Engineer: A lysine sits next to a glutamate on a loop of our target, a Pseudomonadota (S)-ureidoglycine aminohydrolase cupin domain-containing protein.

The target sequence is: MKVQKISRSVDTDLPEDRGTAGLPGTGRARVSGRQVVIPGSEAFDTGVFECTRGTYRRGVKEAEVMHFLAGAGTFAPDGEEAIEFGAGDALFFAANTEGLWDVRETMRKVYVIF

The starting antibody Fv is: VH: QVQLQESGPGLVKPSETLSLTCTVSGFELSYYDLHWVRQAPGKGLEWLGVIRQIESLSYNTPFTSRLTISVDTSKNQFSLKLSSVTAADTAVYYCARSDMSDDMHWGQGTLVTVSS VL: EIVLTQSPDFQSVTPKEKVTITCRASQSVGNKLHWYQQKPDQSPKLLIKHASELQSGIPSRFSGSGSGTDFTLTINSLEAEDAATYYCQQNNRRLDTFGQGTKLEIK

The predicted pose of the binder on its target:
């Protein structure tokens, strides 16, 4: 199939429960996703990702584009001011970006990692 | 102290699914990149795939249709499933952990033989 | 896919000699090139990360150099315990790769 569709990506079920994340004492964010493998472009990771409320530290090793479908929170890159995100926002990450995520409302994104 | 240990059946029949589990201790799975690597007898190391900080999955290109990596953070485990195996899948399978500093910790490896 | 090509595939060497192993990448990997040692029936052991960063507990006779596409592992004054297979590995892009390996035997 050359074209793949996820209908209503903002609220469809995400079957890949990937466990929980979060700093001690901040609540454990539950993480789930649905990866879309694009034939001929398997080197890229694309899909839909969901993370519930929590605070966690994450590095972005490869460059990444995130388009937020839902949620609210902040990302504070190391040494930089926190960036607010919400539904409709997009964040563009250079490779090797580290920082602190504070997800205040369950967030969902379409992402491309390249 | 960081530890990773592979477990699973040592013998798998052709056409079946190879399933392995890596049990970890001494670190929080969700903060790290979790890899599977294999080595056929007498051959070199072959990277199979990774789940990065429980968020993103990457599979080596020949394996994209047969390989699944999954995580169970409540059990401190991550797993490999390789479907439709043949004798070419006979190998020592290693699990490994990496971080943003590119430090790497390996399990001891477990031999899986694909044979009738 | 980034292909790593090592040279030589095999070398038989005398103790105390200098050994040079090369690794060439099909496209630039910056400094994201690492060297591993593997002895029979053992897990790989990280010797050098980021082309030249010697890991704790690794003898100073090991060194690495290079960037981009051309990398070298050097063993000065080889010891009998260095008999092993050596691999370069890159993680510059989403899909990691290993070189085919270089087997060293000590005479």
């Amino acid at each position: 199939m050359k074209v793949q569709k996820i209908s209503r990506s903002v609220d469809t079920d995400l079957p890949e429960d990937r466990g929980t994340a979060g700093l001690p004492g901040t609540g454990r964010a539950r993480v789930s996703g649905r990866q879309v493998v694009i034939p001929g472009s398997e080197a890229f990771d694309t899909g839909v990702f969901e993370c519930t409320r929590g605070t966690y530290r994450r590095g972005v090793k490869e460059a990444e584009v995130m388009h937020f479908l839902a949620g609210a929170g902040t990302f504070a890159p190391d040494g930089e001011e926190a960036i607010e995100f919400g539904a409709g926002d997009a964040l563009f990450f250079a490779a090797n970006t580290e920082g602190l995520w504070d997800v205040r409302e369950t967030m969902r994104k379409v992402y491309v990692i390249f | 102290q960081v530890q990773l240990q592979e477990s699973g059946p040592g013998l798998v029949k052709p056409s079946e699914t190879l399933s392995l589990t890596c049990t970890v201790s001494g670190f929080e799975l969700s903060y790290y990149d979790l890899h599977w690597v294999r080595q056929a007898p007498g051959k070199g190391l072959e990277w199979l795939g990774v789940i990065r900080q429980i968020e993103s999955l990457s599979y080596n290109t020949p394996f994209t249709s047969r390989l699944t990596i999954s995580v169970d953070t409540s059990k401190n485990q991550f797993s490999l499933k390789l479907s439709s195996v043949t004798a070419a899948d006979t190998a020592v399978y290693y699990c490994a952990r990496s971080d943003m500093s590119d430090d790497m910790h390996w399990g001891q490896g477990t031999l899986v033989t694909v044979s009738s | 896919e980034i292909v790593l090509t090592q040279s030589p595939d095999f070398q038989s060497v005398t103790p105390k000699e200098k050994v040079t192993i090369t690794c060439r990448a099909s496209q630039s990997v910056g400094n994201k090139l690492h060297w591993y040692q593997q002895k029979p029936d053992q897990s790989p052991k990280l010797l050098i990360k980021h082309a030249s960063e010697l890991q704790s507990g690794i003898p100073s006779r090991f060194s690495g150099s290079g960037s981009g596409t051309d990398f070298t592992l050097t063993i000065n004054s080889l010891e009998a315990e260095d008999a092993a297979t050596y691999y370069c590995q890159q993680n510059n892009r989403r899909l990691d790769t290993f070189g085919q390996g270089t087997k060293l035997e000590i005479k």

Analyst: Every structure and binding outcome here is computed, not measured. H: and L: mark the binder's heavy and light chains, each numbered sequentially, and unprefixed residues are the target's. Each design builds on the template, the best one so far.

Engineer: Is H:I54E enhancing, neutral or detrimental for affinity?

Analyst: Strongly detrimental, by prediction. In CDR-H2, H:Ile54 rests against Thr20, Ala21 and Val31, whereas the glutamate design has no reliable placement. A charge probably suits this largely nonpolar patch poorly.

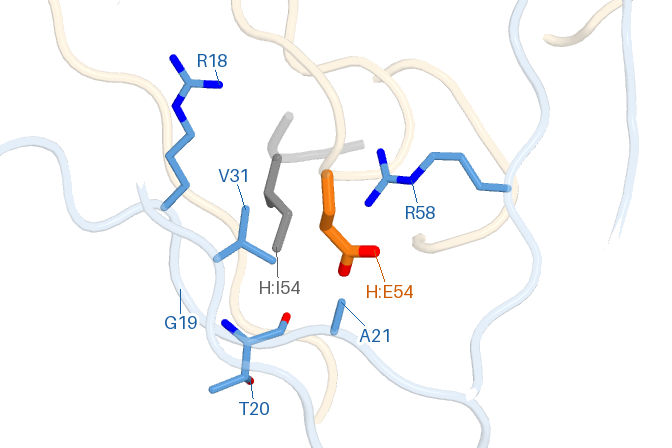
H:I54E near Thr20, Ala21 and Val31, with the old side chain gray, the new one orange and target residues blue. These views use one predicted model apiece and draw its polar contacts as dashes; only those that persist from model to model count as bonds in the text.

Engineer: Is complex formation favoured or disfavoured by H:Q53Y?

Analyst: Neither, in the prediction. H:Gln53 lies against Arg58 and hydrogen-bonds to the Gly59 backbone, while tyrosine simply leans on Gly59. H:Glu55 also trades its salt bridges for contacts with Tyr56, so gains may offset losses.

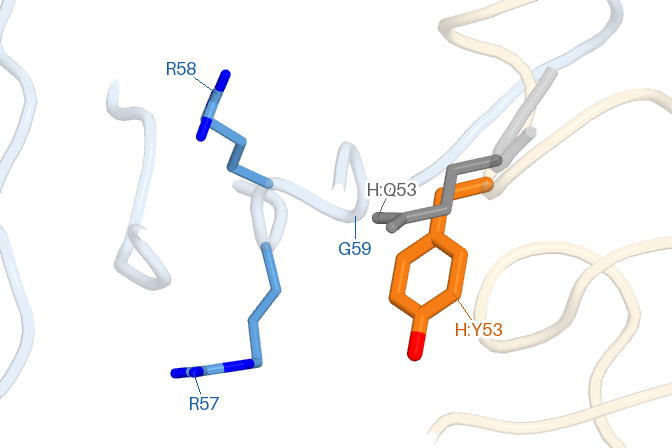
H:Q53Y beside Arg57, Arg58 and Gly59.

Engineer: Does H:Q53E weaken binding?

Analyst: No, predicted binding looks unaffected. The binder shifts, with the glutamate's backbone bonding to Arg58 and its side chain to the Lys61 backbone. The position seems adaptable, and the template keeps glutamine.

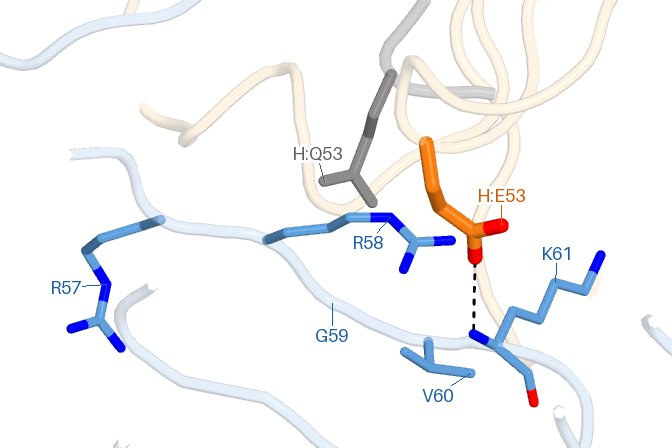
H:Q53E with Arg58, Gly59 and Lys61.

Engineer: Would I regret ordering L:N92Y?

Analyst: No, it improves predicted binding and becomes the template. Neither residue at this CDR-L3 position touches the target consistently, so the contacts don't explain the gain.

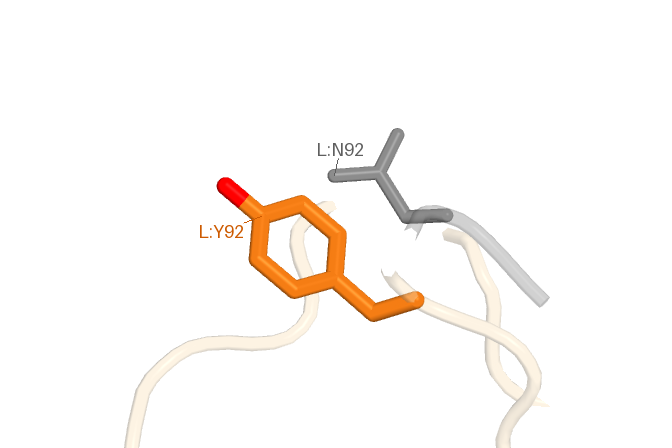
L:N92Y, with no target residue close enough to draw.

Engineer: Is the L:R94H design predicted to bind more strongly?

Analyst: No, it appears comparable, so arginine stays. Histidine loses the Asp45 salt bridge but still lies along Ala43, Phe44, Asp45, Glu62 and Ile113, and adds Phe114. Covering this surface may matter more than charge.

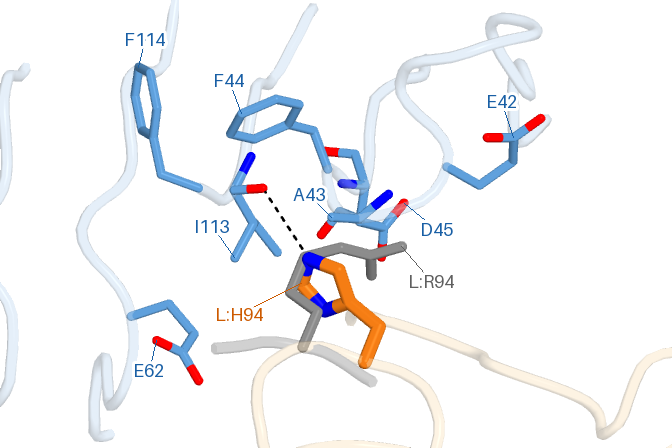
L:R94H among Ala43, Phe44, Asp45 and Ile113.

Engineer: How would you classify H:E28K, H:Y31D, H:L57V and L:L95V together?

Analyst: Detrimental to modelled affinity. H:Lys28 forfeits the salt bridge to Arg28, H:Asp31 only grazes Arg57 where tyrosine packed, and H:Val57 loses a backbone hydrogen bond to Asp45. L:Val95 gives up faint contacts with Glu42 and Ala43. No single mutation can take the blame.

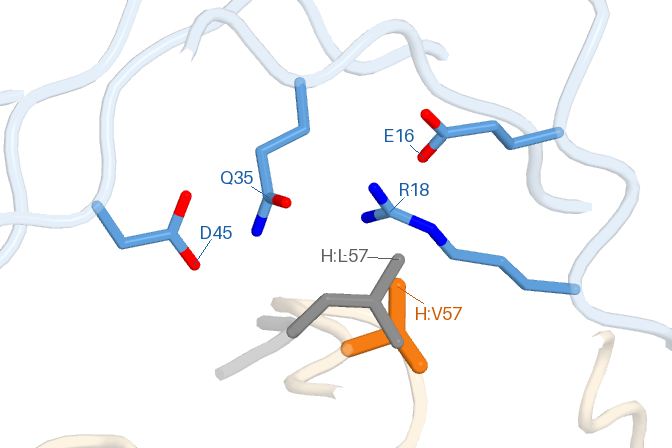
H:L57V near Arg18, Gln35 and Asp45.

Engineer: Does H:S56G favour or disfavour the complex?

Analyst: It is predicted to disfavour it. The serine's hydrogen bond to Asp45 disappears, glycine merely brushes Arg18, and the binder shifts. Losing the hydroxyl while gaining flexibility may unsettle CDR-H2.

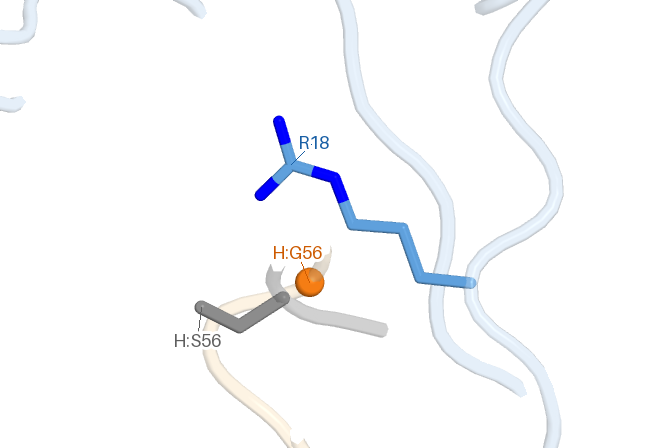
H:S56G near Arg18, with the old binder laid onto the new pose.

Engineer: Does H:D102G weaken binding?

Analyst: Yes, severely, according to the prediction. H:Asp102 in CDR-H3 forms a salt bridge with Lys61, that loop lysine. With glycine, no dependable binding arrangement emerges, suggesting that the charge pair is an anchor.

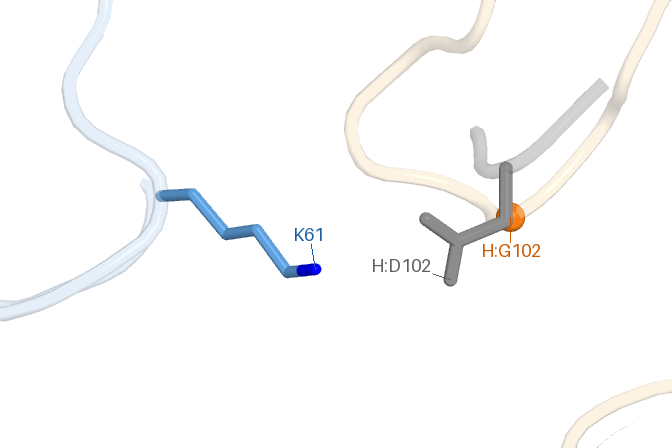
H:D102G beside Lys61.

Engineer: Would I regret ordering H:Y31D, H:I54T, H:D102M and L:R93S together?

Analyst: Probably; predicted binding gets much worse, and the binder's placement is uncertain. The old residues supplied Arg57 packing, the Val31 patch contact, the Lys61 bridge and light contacts around Phe44, respectively. Losing H:Asp102 is a plausible contributor, but this design doesn't isolate it.

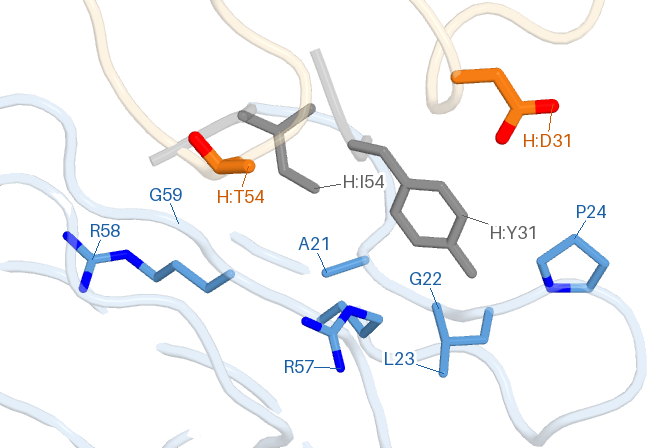
H:I54T and H:Y31D near Ala21, Arg57 and Arg58.

Engineer: With L:Tyr92 in the template, is H:I54E predicted to bind more strongly?

Analyst: No, it appears to bind more weakly. This time glutamate is placed against Ala21, but it lacks isoleucine's contacts with Thr20 and Val31. That again suggests a preference for a hydrophobic side chain.

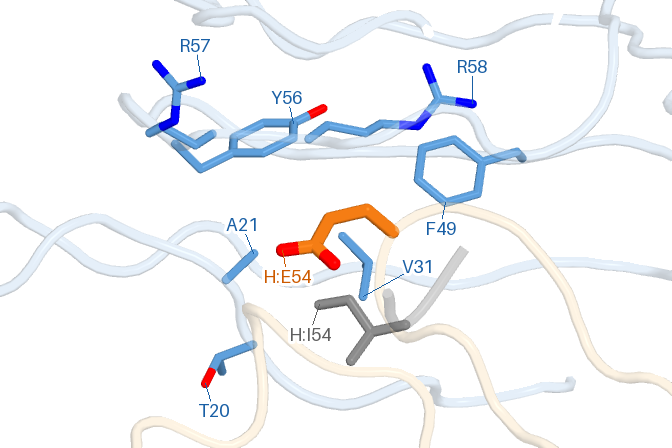
H:I54E with Thr20, Ala21, Val31 and Phe49.

Engineer: How would you classify H:E55R?

Analyst: Enhancing for computed affinity, and it joins the template. Glutamate bridges to Arg58 and Lys109 but sits near the negative Glu64. Arginine gives up those bridges while keeping the backbone bond to Arg18 and the packing against Phe49 and Arg58. Relief of repulsion may outweigh the lost bridges.

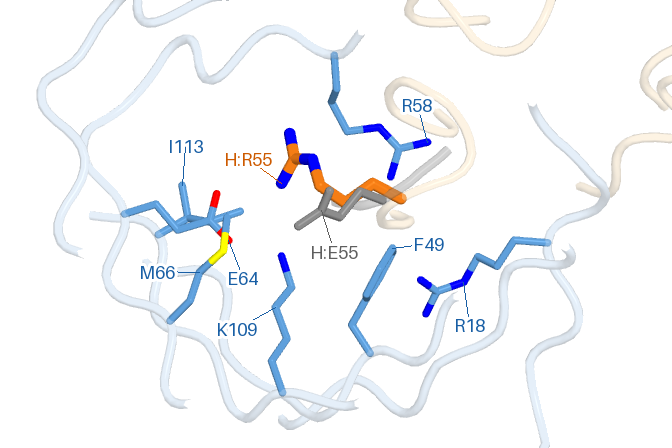
H:E55R among Phe49, Arg58, Glu64 and Lys109.

Engineer: Is complex formation favoured by H:Q53G?

Analyst: It is disfavoured in the prediction. Glycine loses the Gly59 hydrogen bond and scarcely reaches Arg58, while H:Arg55 comes off Phe49. Since tyrosine and glutamate were tolerated earlier, having a side chain here may help shape the loop.

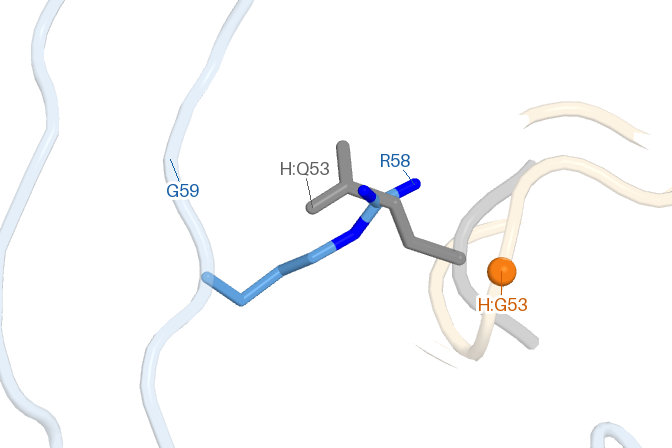
H:Q53G beside Arg58 and Gly59.

Engineer: Does H:R55L weaken binding?

Analyst: Yes, it is expected to. Leucine retains the Arg18 bond and the Phe49 and Arg58 contacts, and even adds Tyr56. Packing alone therefore seems insufficient, and arginine's positive charge may suit the vicinity of Glu64.

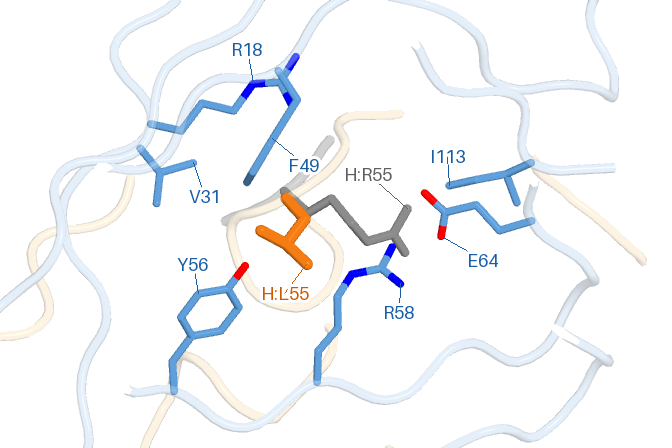
H:R55L near Phe49, Tyr56, Arg58 and Glu64.

Engineer: Is H:M100L an order I'd regret?

Analyst: Probably; modelled binding gets worse. Methionine stretches across Gly59, Val60, Lys61, Asn96 and Glu98, whereas leucine misses Val60 and Asn96. A shorter, branched side chain probably follows this surface less well.

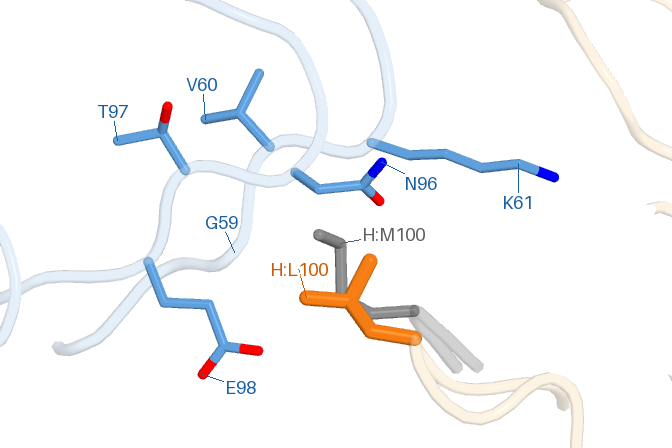
H:M100L against Val60, Lys61, Asn96 and Glu98.

Engineer: Is a design with H:Y31L, H:R52Y, H:S98D and L:D96L predicted to bind more strongly?

Analyst: Yes, it appears to bind far more strongly, and all four enter the template. H:Leu31 settles against Arg58, replacing tyrosine's glancing contacts with Gly22, Leu23, Pro24 and Arg57. The other three positions had no persistent contact. Now H:Asp98 bridges to Lys61 and H:Tyr52 grazes Asp45, while L:Leu96 still has no steady partner. Another carboxylate at Lys61 is an attractive explanation, but no mutation is tested alone.

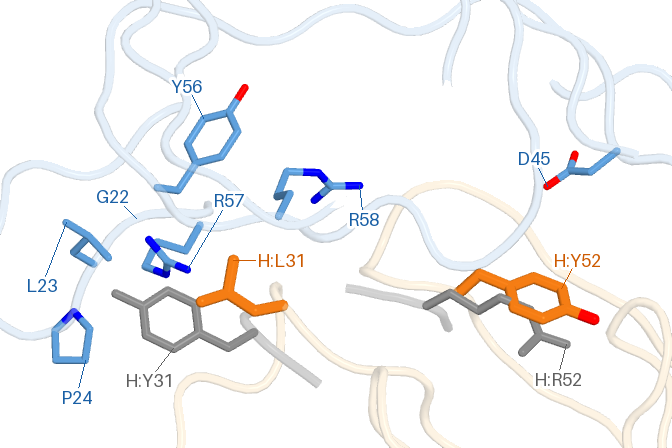
H:Y31L and H:R52Y with Asp45, Arg57 and Arg58.

Engineer: How would you classify the reversal H:R55E on this template?

Analyst: Strongly detrimental to predicted affinity. Here arginine bridges to Asp45 and lies against Phe49, Tyr111 and Ile113, despite the nearby positive Arg58. Glutamate keeps Phe49 and regains the Lys109 bridge, but loses Asp45, Tyr111 and Ile113 and faces Glu64 again. The pocket seems to prefer a long cation.

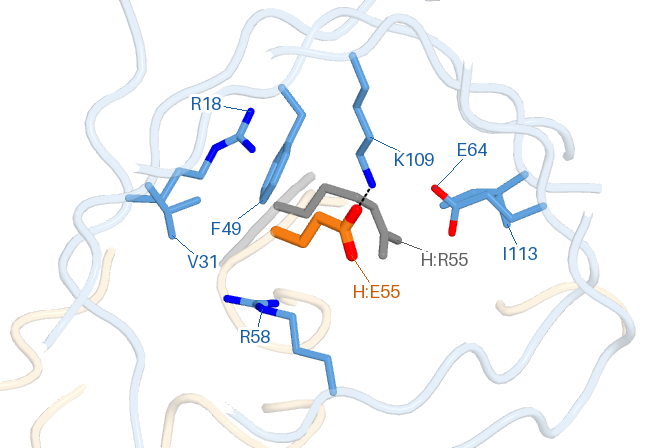
H:R55E among Phe49, Glu64, Lys109 and Ile113.

Engineer: Is complex formation favoured or disfavoured by H:S56E?

Analyst: Heavily disfavoured, as modelled. Serine touches Gln35 and hydrogen-bonds to Asp45. Glutamate instead lands against Phe49 and Ile113, near Glu64, and the shifted binder loses its Arg28 bridge. Taken with the glycine result, this suggests a need for a small hydrogen-bond donor.

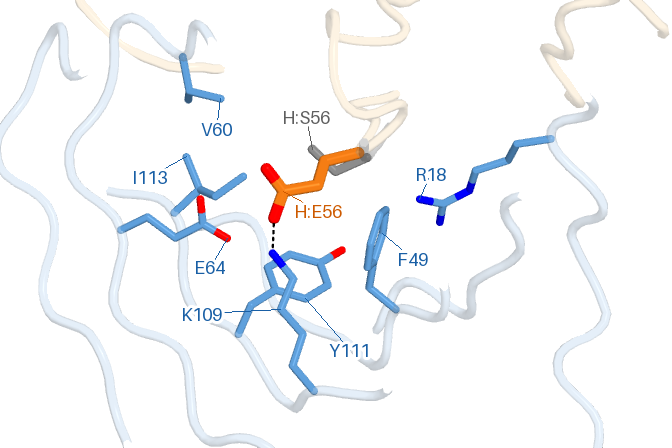
H:S56E near Phe49, Glu64 and Ile113, with the old binder laid onto the new pose.

Engineer: Which design is best overall?

Analyst: The one carrying L:N92Y, H:E55R, H:Y31L, H:R52Y, H:S98D and L:D96L. It is predicted to bind far better than the start, with a confidently modelled interface.

Its sequence is: VH: QVQLQESGPGLVKPSETLSLTCTVSGFELSLYDLHWVRQAPGKGLEWLGVIYQIRSLSYNTPFTSRLTISVDTSKNQFSLKLSSVTAADTAVYYCARDDMSDDMHWGQGTLVTVSS VL: EIVLTQSPDFQSVTPKEKVTITCRASQSVGNKLHWYQQKPDQSPKLLIKHASELQSGIPSRFSGSGSGTDFTLTINSLEAEDAATYYCQQNYRRLLTFGQGTKLEIK

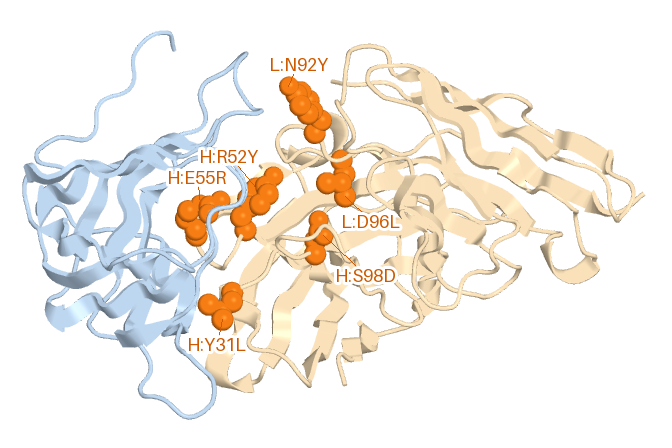
The whole final complex, with the target pale blue, the binder pale orange and side chains that differ from the start as orange spheres.

Engineer: What does this target want from a binder?

Analyst: The predictions favour an interface carried by CDR-H2 and CDR-H3. In CDR-H2, that means hydrophobic H:Ile54 by Val31, long, positive H:Arg55 reaching Phe49 and Asp45, and small, polar H:Ser56 bonding to Asp45. In CDR-H3, it means acidic H:Asp102 at Lys61, possibly helped by H:Asp98, and flexible H:Met100 spanning Val60 and Asn96.

H:Gln53 and L:Arg94 tolerate some substitution, and L:Tyr92 is favoured for reasons the contacts leave open. The predictions argue against glutamate in place of H:Ile54, H:Arg55 or H:Ser56, glycine in place of H:Gln53, H:Ser56 or H:Asp102, and leucine in place of H:Arg55 or H:Met100.